# Nanobody substitutions against a polymerase nucleotidyl transferase domain-containing protein

The target is a polymerase nucleotidyl transferase domain-containing protein from Verrucomicrobiota.

Target sequence: MQLKDHIPVAYARRLAHSIGRYLKDRYGATKVLLFGSLTLGAYNPDFSDIDVYFEGVREELVASAMADCRRNFGERDSMGRKRIDYVQAEHLAPEQRDRISKVGEEI

Starting nanobody, numbered sequentially along the chain: QVQLQESGGGLVQAGGSLRLSCAVSGSTVSDLAMDWYRQAPGKQRELVASLARGFPTEYADSVKGRFTITRDNAKNTVYLQMNSLKPEDTAVYYCHADRLPGDTGRILENYWGQGTQVTVSS

Modelled complex:
Amino acid sequence: MQLKDHIPVAYARRLAHSIGRYLKDRYGATKVLLFGSLTLGAYNPDFSDIDVYFEGVREELVASAMADCRRNFGERDSMGRKRIDYVQAEHLAPEQRDRISKVGEEI
Amino acid sequence: QVQLQESGGGLVQAGGSLRLSCAVSGSTVSDLAMDWYRQAPGKQRELVASLARGFPTEYADSVKGRFTITRDNAKNTVYLQMNSLKPEDTAVYYCHADRLPGDTGRILENYWGQGTQVTVSS
């Protein structure tokens, strides 16, 4: 699925919520956070990405979860730019994980 | 094609009220995500209110408690009730419609109205 080049903030937020619900319901994610420009008031609909942090998906299922998310919700716009950044908590350094948890919006 | 027609803008004194309407044609309003944005001169367009089936209704912090978005399915229309208006609410207000996320196999499109001016004087 291909995303629009212009992604209004309301759609970006609905998309993030849909991804979070999907990861929790289908793949057992225990926490999903929205972070980055969408939560900091700096989102530009013409080029900003949508940053989604997730934790608690079993490692052997992560590749399948990401493939399903890309198929159902997209990743790149028509210009080939990555517009959704899927960030797995278990692969982050502890300080990055703590920073996102402090500022992230639970979805 | 989906078309959006805003109405209800105008000049109002601070503390006053206005109700904006967005009439939708070419689709059933309940099948769409419906939003209000605004843009003041020299500023980026900002989300004011968001209404979509299956999602929380959302408001910008600056308008919470003063503005209410509603939908009337029988009239195929979305409203923005604006109370306790302030000079900083002065902007062009845009109705926006989109598909709900996860609708695969359909082209994603933004639908915008032409906007309606709201001017709040002291």
């Amino acid at each position: 699925m291909q995303l629009k080049d212009h992604i209004p903030v309301a759609y970006a937020r609905r998309l993030a919520h849909s991804i979070g619900r999907y990861l929790k319901d289908r793949y057992g994610a225990t926490k999903v956070l929205l972070f980055g420009s969408l939560t900091l008031g700096a989102y530009n609909p013409d080029f900003s990405d949508i940053d989604v942090y997730f934790e608690g998906v079993r490692e052997e299922l992560v590749a399948s979860a990401m493939a399903d998310c890309r198929r159902n919700f997209g990743e790149r716009d028509s210009m080939g730019r990555k517009r959704i950044d899927y960030v797995q908590a278990e692969h982050l350094a502890p300080e990055q994980r703590d920073r996102i948890s402090k500022v992230g919006e639970e979805i | 094609q989906v078309q959006l027609q805003e109405s209800g803008g105008g000049l109002v004194q601070a503390g006053g009220s206005l109700r904006l309407s967005c009439a939708v044609s070419g689709s059933t309003v309940s099948d769409l995500a419906m939003d209000w944005y605004r843009q003041a001169p020299g500023k980026q367009r900002e989300l004011v209110a968001s209404l979509a089936r299956g999602f929380p209704t959302e408001y910008a912090d600056s308008v919470k408690g003063r503005f209410t978005i509603t939908r009337d399915n029988a009239k195929n229309t979305v409203y923005l009730q604006m109370n306790s208006l302030k000079p900083e609410d002065t902007a062009v207000y845009y109705c926006h419609a989109d598909r709900l996320p996860g609708d695969t196999g359909r082209i994603l499109e933004n639908y915008w109205g032409q906007g309606t001016q709201v001017t709040v004087s002291s």

Every structure and binding outcome described here is a computational prediction, not a measurement.

1. What happens when D103I and N110T are made in the nanobody's CDR3? Predicted affinity is lower, so the starting design remains the baseline, the best design so far. Binder Asn110 hydrogen-bonds to target Lys4 and the His6 backbone and rests against Pro8, whereas threonine only grazes Lys4. Binder position 103 is peripheral before and after, so the lost hydrogen bonds are the likelier cause.

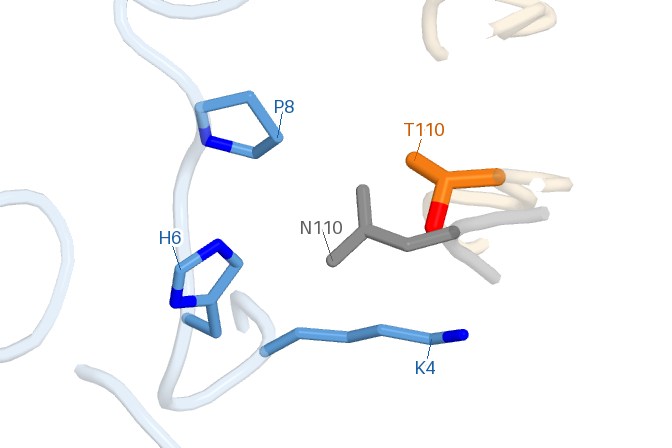
N110T beside target Lys4, His6 and Pro8, with the old side chain gray, the new one orange and target residues blue. The close-ups each come from a single predicted structure, whose polar contacts are dashed; the text goes by what most predictions agree on, which may be fewer bonds.

2. How does the nanobody fare with D35S in CDR1 and E58H in CDR2? The pair is predicted to be strongly deleterious. In the baseline, binder Asp35 and Glu58 form salt bridges with target Arg14 and Arg13, respectively. The variant cannot be placed reliably on the target, plausibly because both arginines lose an acidic partner.

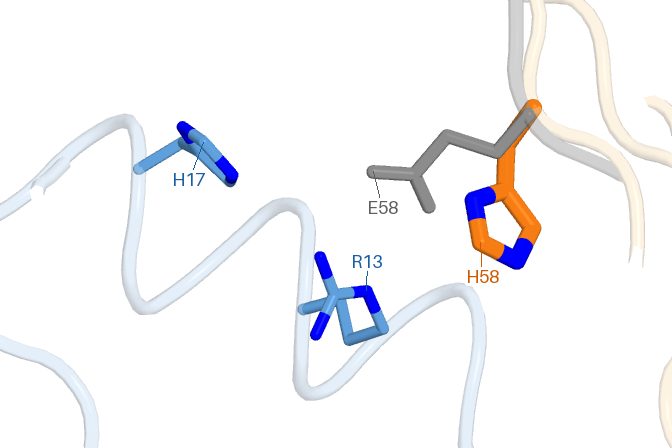
E58H, shown with target Arg13 and His17.

3. What does D35W do on its own? The modelled interface deteriorates sharply. Binder Asp35 lies against target Ala10 while pairing with Arg14, and no dependable pose emerges with tryptophan. A large, neutral ring cannot form that salt bridge and may also crowd this part of the target helix.

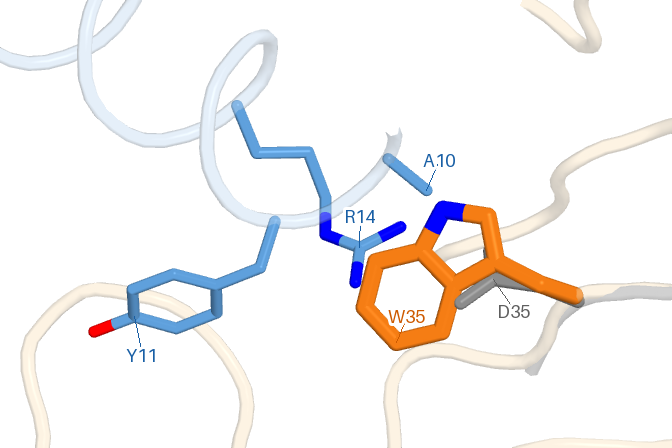
D35W near target Ala10, Tyr11 and Arg14.

4. How does G54A in CDR2, combined with D103N, affect the design? Predicted affinity is much lower. The backbone of binder Gly54 hydrogen-bonds to target Arg21, while binder Asp103 only brushes target Met1. The variant's placement is uncertain. Alanine might restrict a loop shape that glycine allows, but this trial does not separate the substitutions.

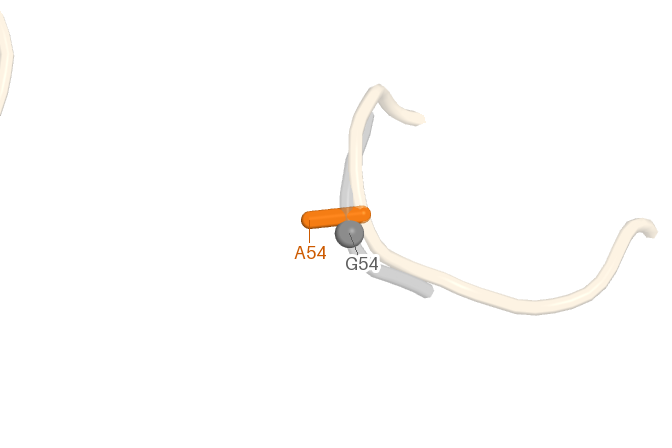
A close-up of G54A in the binder.

5. What follows from H96L in CDR3? This substitution is predicted to be damaging. Binder His96 rests against target Pro8, but leucine finds no lasting contact. Binder Ile107 and Asn110 gain contact with target Tyr11, which apparently does not make up for losing the histidine ring against the proline.

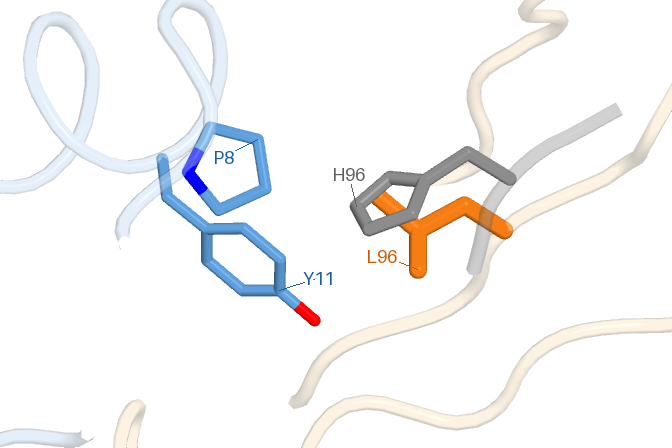
H96L with target Pro8 and Tyr11.

6. What is the combined effect of A33E, D35W and E58Q? Together they are predicted to be highly deleterious. Binder Ala33 and Asp35 both meet target Arg14 in the baseline, and binder Glu58 pairs with target Arg13. The variant has no trustworthy pose. Since D35W alone causes a large setback, little can be concluded about the other two.

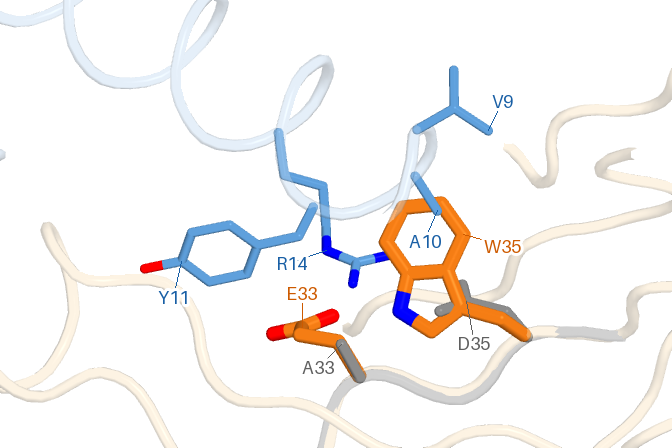
D35W and A33E beside target Val9, Ala10, Tyr11 and Arg14.

7. How does the design respond to L108E in CDR3? Predicted affinity is higher, and this variant becomes the baseline. Binder Leu108 lies against target Met1, whereas glutamate has no consistent partner, although its neighbor Glu109 now touches target Lys4. Extra negative charge near that lysine may help, but the contacts do not clearly explain the gain.

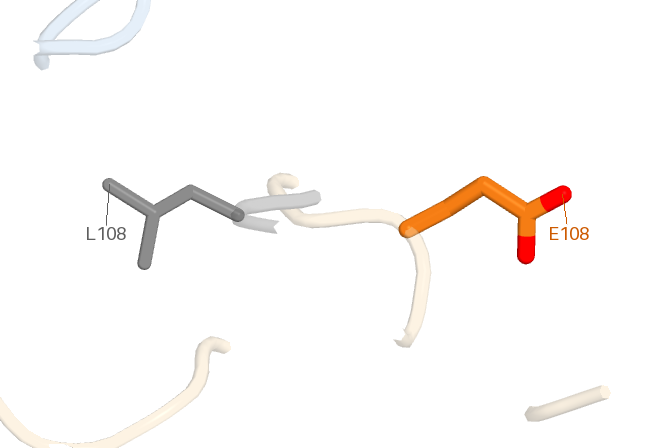
A close-up of L108E in the binder.

8. What comes of making S50F, G54Y and R99W together? The modelled interface deteriorates greatly. In the baseline, binder Ser50 hydrogen-bonds to target Arg14, the binder's Gly54 backbone bonds to target Arg21, and binder Arg99 makes only faint contact. No reliable complex is predicted for the variant, perhaps because two aromatic rings crowd CDR2 positions that held small residues.

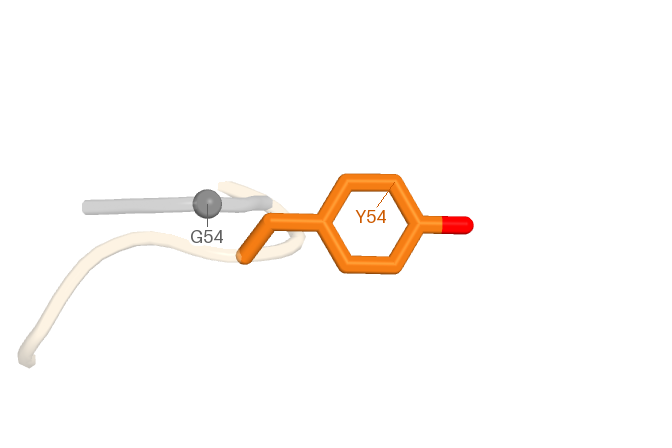
A close-up of G54Y in the binder.

9. Where do the CDR3 substitutions L100S, P101I and N110D lead? They are predicted to be very damaging. Binder Pro101 sits against target Tyr11, Arg14 and Leu15, but in the shifted pose neither Ile101 nor Ser100 holds a contact. Binder Asp110 forms a salt bridge with target Lys4 while giving up His6 and Pro8, and binder Asp98 switches from target Lys4 to Arg14. The new charge pairs seem a poor exchange for the lost fit.

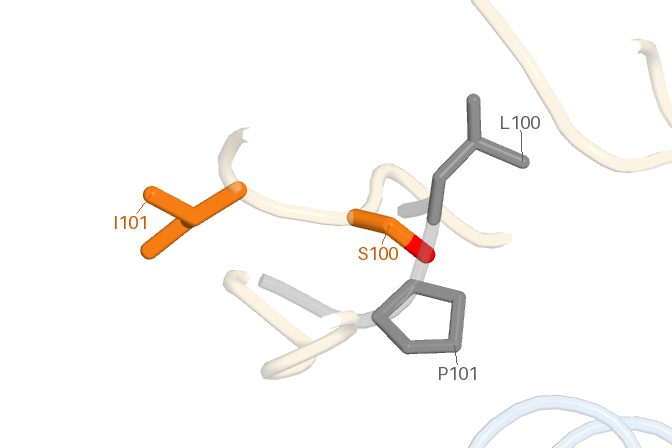
P101I and L100S in the binder.

10. What happens with E58Q and D98R? Predicted affinity is far lower. Binder Glu58 pairs with target Arg13, while binder Asp98 pairs with target Lys4 and touches Tyr11. The variant's contacts cannot be read with confidence, but neutralizing one acid and reversing the charge of another probably suits this basic surface poorly.

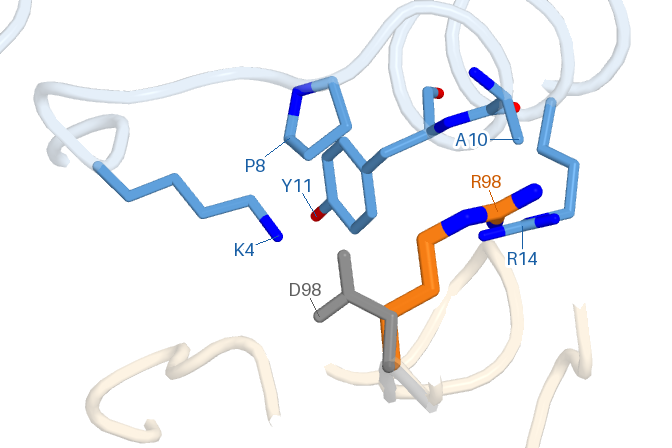
D98R among target Lys4, Pro8, Ala10, Tyr11 and Arg14.

11. How do A33D and N110Y compare with the baseline? The combination is predicted to be severely deleterious. Binder Ala33 touches target Arg14, and binder Asn110 hydrogen-bonds to target Lys4 and the His6 backbone. An acid near Arg14 might look attractive, yet the variant finds no convincing pose. Either larger side chain could be responsible.

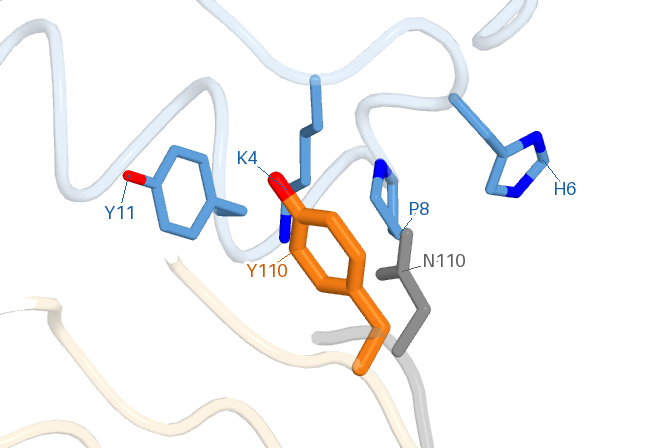
N110Y with target Lys4, His6, Pro8 and Tyr11.

12. What is the effect of A33G with R99W? The modelled interface improves, and both substitutions enter the baseline. Binder Gly33 touches target Arg14 less than alanine does, and binder Trp99 only skims target Tyr11. Elsewhere, binder Asp98 gains a salt bridge to target Arg14, and binder Glu108 meets target Lys4 and hydrogen-bonds to Tyr11. These gains may outweigh the loss of binder Ser50's hydrogen bond and Glu109's contact, though neither substitution can be credited alone.

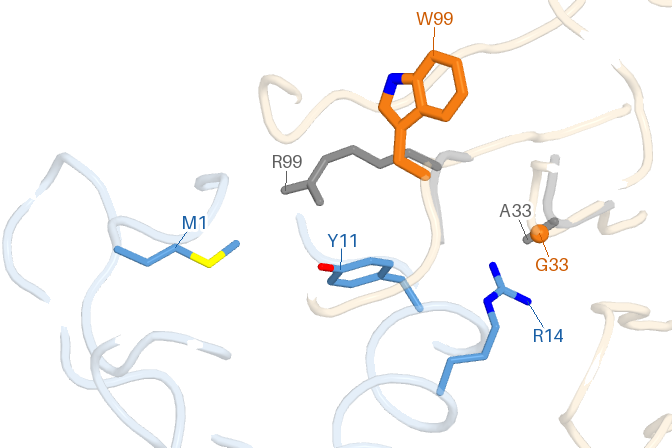
R99W and A33G near target Met1, Tyr11 and Arg14.

13. What do L100G and G102Q do in CDR3? They leave predicted affinity much lower. Both binder positions make little contact before or after, but the pose moves: binder Asp98 and Glu109 lose their bonds to target Lys4, and binder Glu108 loses its bond to target Tyr11. Relocating a flexible glycine may reshape the loop that presents these residues.

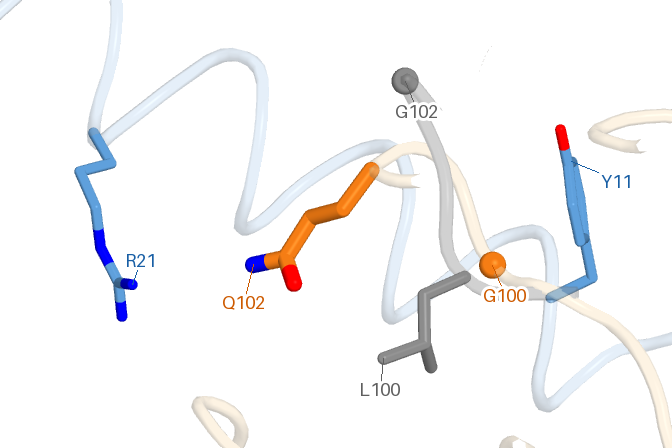
G102Q and L100G, shown with target Tyr11 and Arg21.

14. How does the nanobody fare with W99R, G102P and N110H? The set is predicted to be advantageous and forms the new baseline. Binder Pro102 settles against target Phe73, which glycine only brushes. Binder His110 hydrogen-bonds to the backbone of target Lys4 and His6 and lies against Pro8 and Tyr11, while the restored binder Arg99 has no regular contact. As the pose shifts, binder His96 and Leu100 gain target Tyr11 and binder Ser50 regains target Arg14, although some contacts, including binder Gly54's hydrogen bond, disappear. The two new rings plausibly improve the fit together.

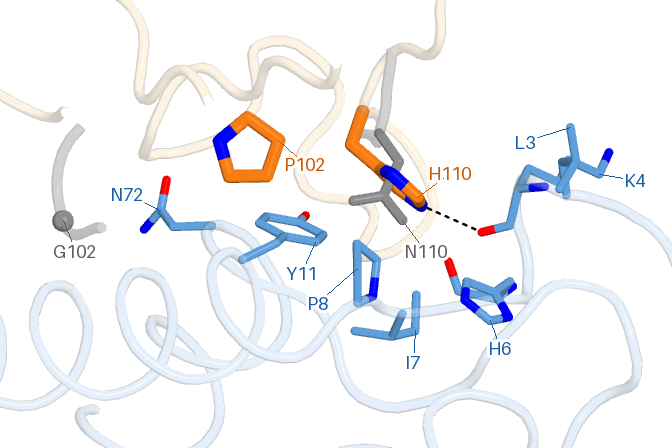
N110H and G102P with target residues including Lys4, His6, Pro8, Tyr11 and Asn72.

15. What results from D35W, S50Y and E108Y? The modelled interface deteriorates markedly. Binder Asp35 and Ser50 both hold target Arg14 in the baseline, and binder Glu108 leans on target Lys4, close to the like-charged Asp5. The variant cannot be positioned with any certainty. Any relief of that repulsion is probably overwhelmed, since D35W is already costly alone.

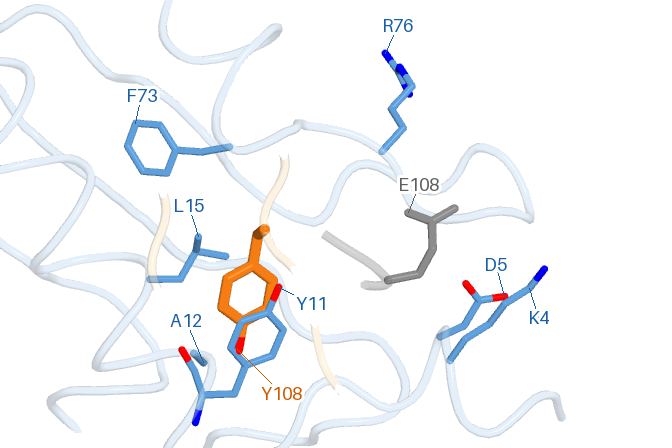
E108Y with target residues including Lys4, Asp5, Tyr11 and Phe73.

16. What happens when CDR1 takes G33L and D35N? Predicted affinity is lower by a wide margin. Binder Gly33 lies at the edge of target Arg14, which forms a salt bridge with binder Asp35, and the variant yields no credible pose. Asparagine keeps aspartate's size without its charge, which suggests that the charge matters, although leucine's bulk is another possible cause.

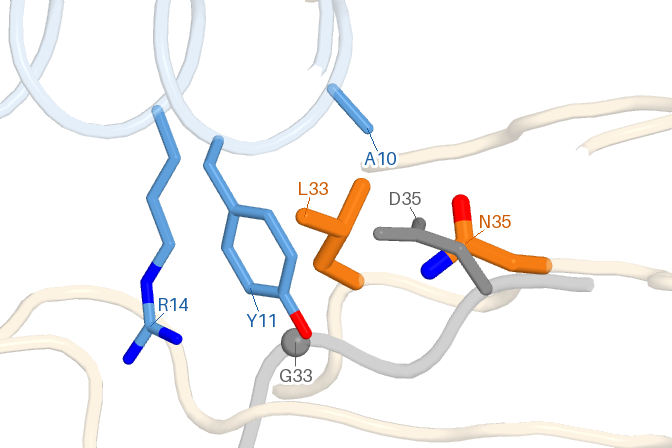
G33L and D35N beside target Ala10, Tyr11 and Arg14.

17. How does the design respond to G33A and F55Y? The pair is predicted to be strongly damaging. Binder Ala33 again touches target Arg14, and binder Tyr55 keeps phenylalanine's contacts with target Arg14 and His17 while adding a hydrogen bond to Ser18. Binder Gly54 and Glu58 also regain partners. However, the pose changes, parting binder Tyr37 from target Pro8, and binder His96 and Leu100 from target Tyr11. Those nonpolar contacts appear to matter more than the added ones.

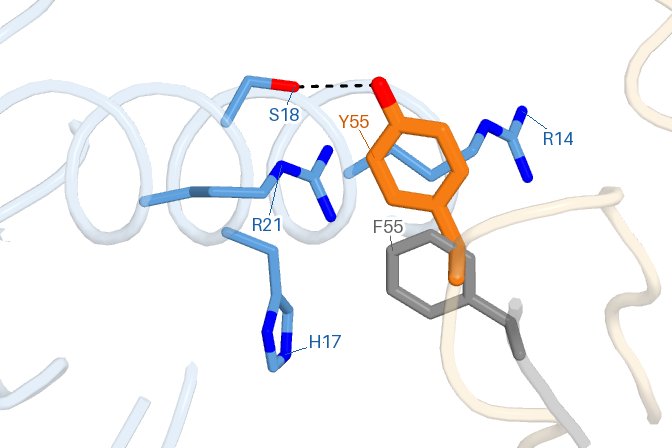
F55Y with target Arg14, His17, Ser18 and Arg21.

18. What does P102H do by itself? It makes predicted affinity far lower. Binder Pro102 fits against target Phe73, which histidine scarcely reaches. The pose shifts, and despite new contacts with target Ala10, Arg13 and His17, the same Pro8 and Tyr11 contacts are lost as in the previous trial. Proline probably contributes both a nonpolar surface and a restraint on loop shape.

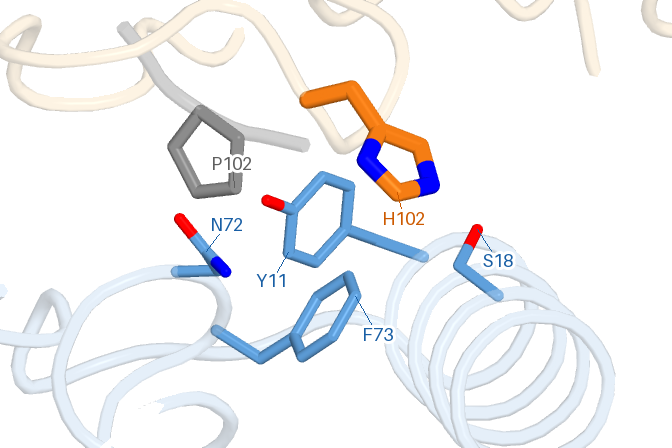
P102H near target Tyr11, Ser18, Asn72 and Phe73.

19. What is the outcome of D35E with G105L? The modelled interface deteriorates steeply. Binder Glu35 keeps the salt bridge to target Arg14 and touches Ala10, but binder Leu105 loses the backbone hydrogen bond that glycine makes with target Gly74. In the altered pose, binder Tyr37, Ser50 and His96 also lose contacts. The longer acid, a less flexible CDR3 backbone, or both could be responsible.

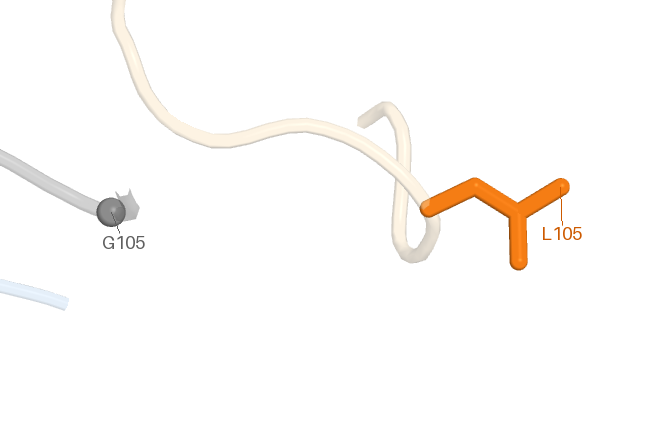
A close-up of G105L in the binder.

The best design overall comes from trial 14. It carries A33G, G102P, L108E and N110H, its interface is confidently modelled, and its predicted affinity is much higher than that of the starting nanobody.

Final sequence: QVQLQESGGGLVQAGGSLRLSCAVSGSTVSDLGMDWYRQAPGKQRELVASLARGFPTEYADSVKGRFTITRDNAKNTVYLQMNSLKPEDTAVYYCHADRLPPDTGRIEEHYWGQGTQVTVSS

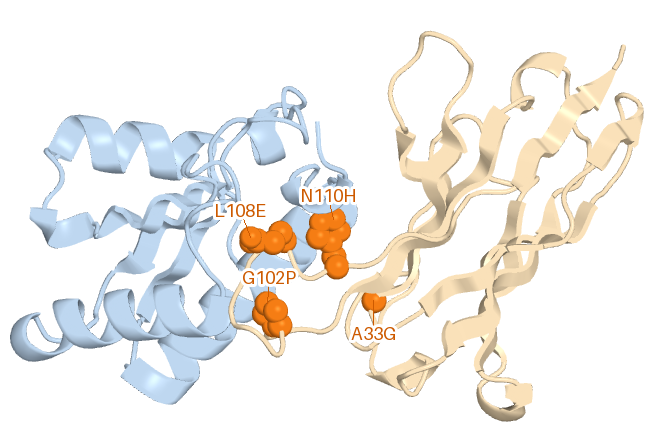
The whole final complex, with the target pale blue, the binder pale orange and side chains that differ from the start as orange spheres.

Around target Arg14, the predictions favor short acids at binder positions 35 and 98, a small hydrogen-bonding residue at 50 and phenylalanine at 55, with a very small residue at 33. Along target Pro8 to Tyr11, they favor rings and nonpolar side chains: binder Tyr37, Leu47, His96, Leu100, His110 and Trp112, with Tyr37 and His110 also bonding to the target backbone.

In CDR3, the favored arrangement sets binder Pro101 and Pro102 against target Phe73, binder Gly105 against the backbone of target Gly74, and binder Ile107 among target Ile7, Leu15 and Ile84. Glutamate is preferred to leucine at binder position 108.

The predictions argue against tryptophan at binder position 35, leucine at 96 and histidine at 102, each tested alone. Combined substitutions suggest also avoiding the removal of acids that face basic target residues, added bulk near target Arg14, and new contacts that come at the expense of the fit around target Pro8 and Tyr11.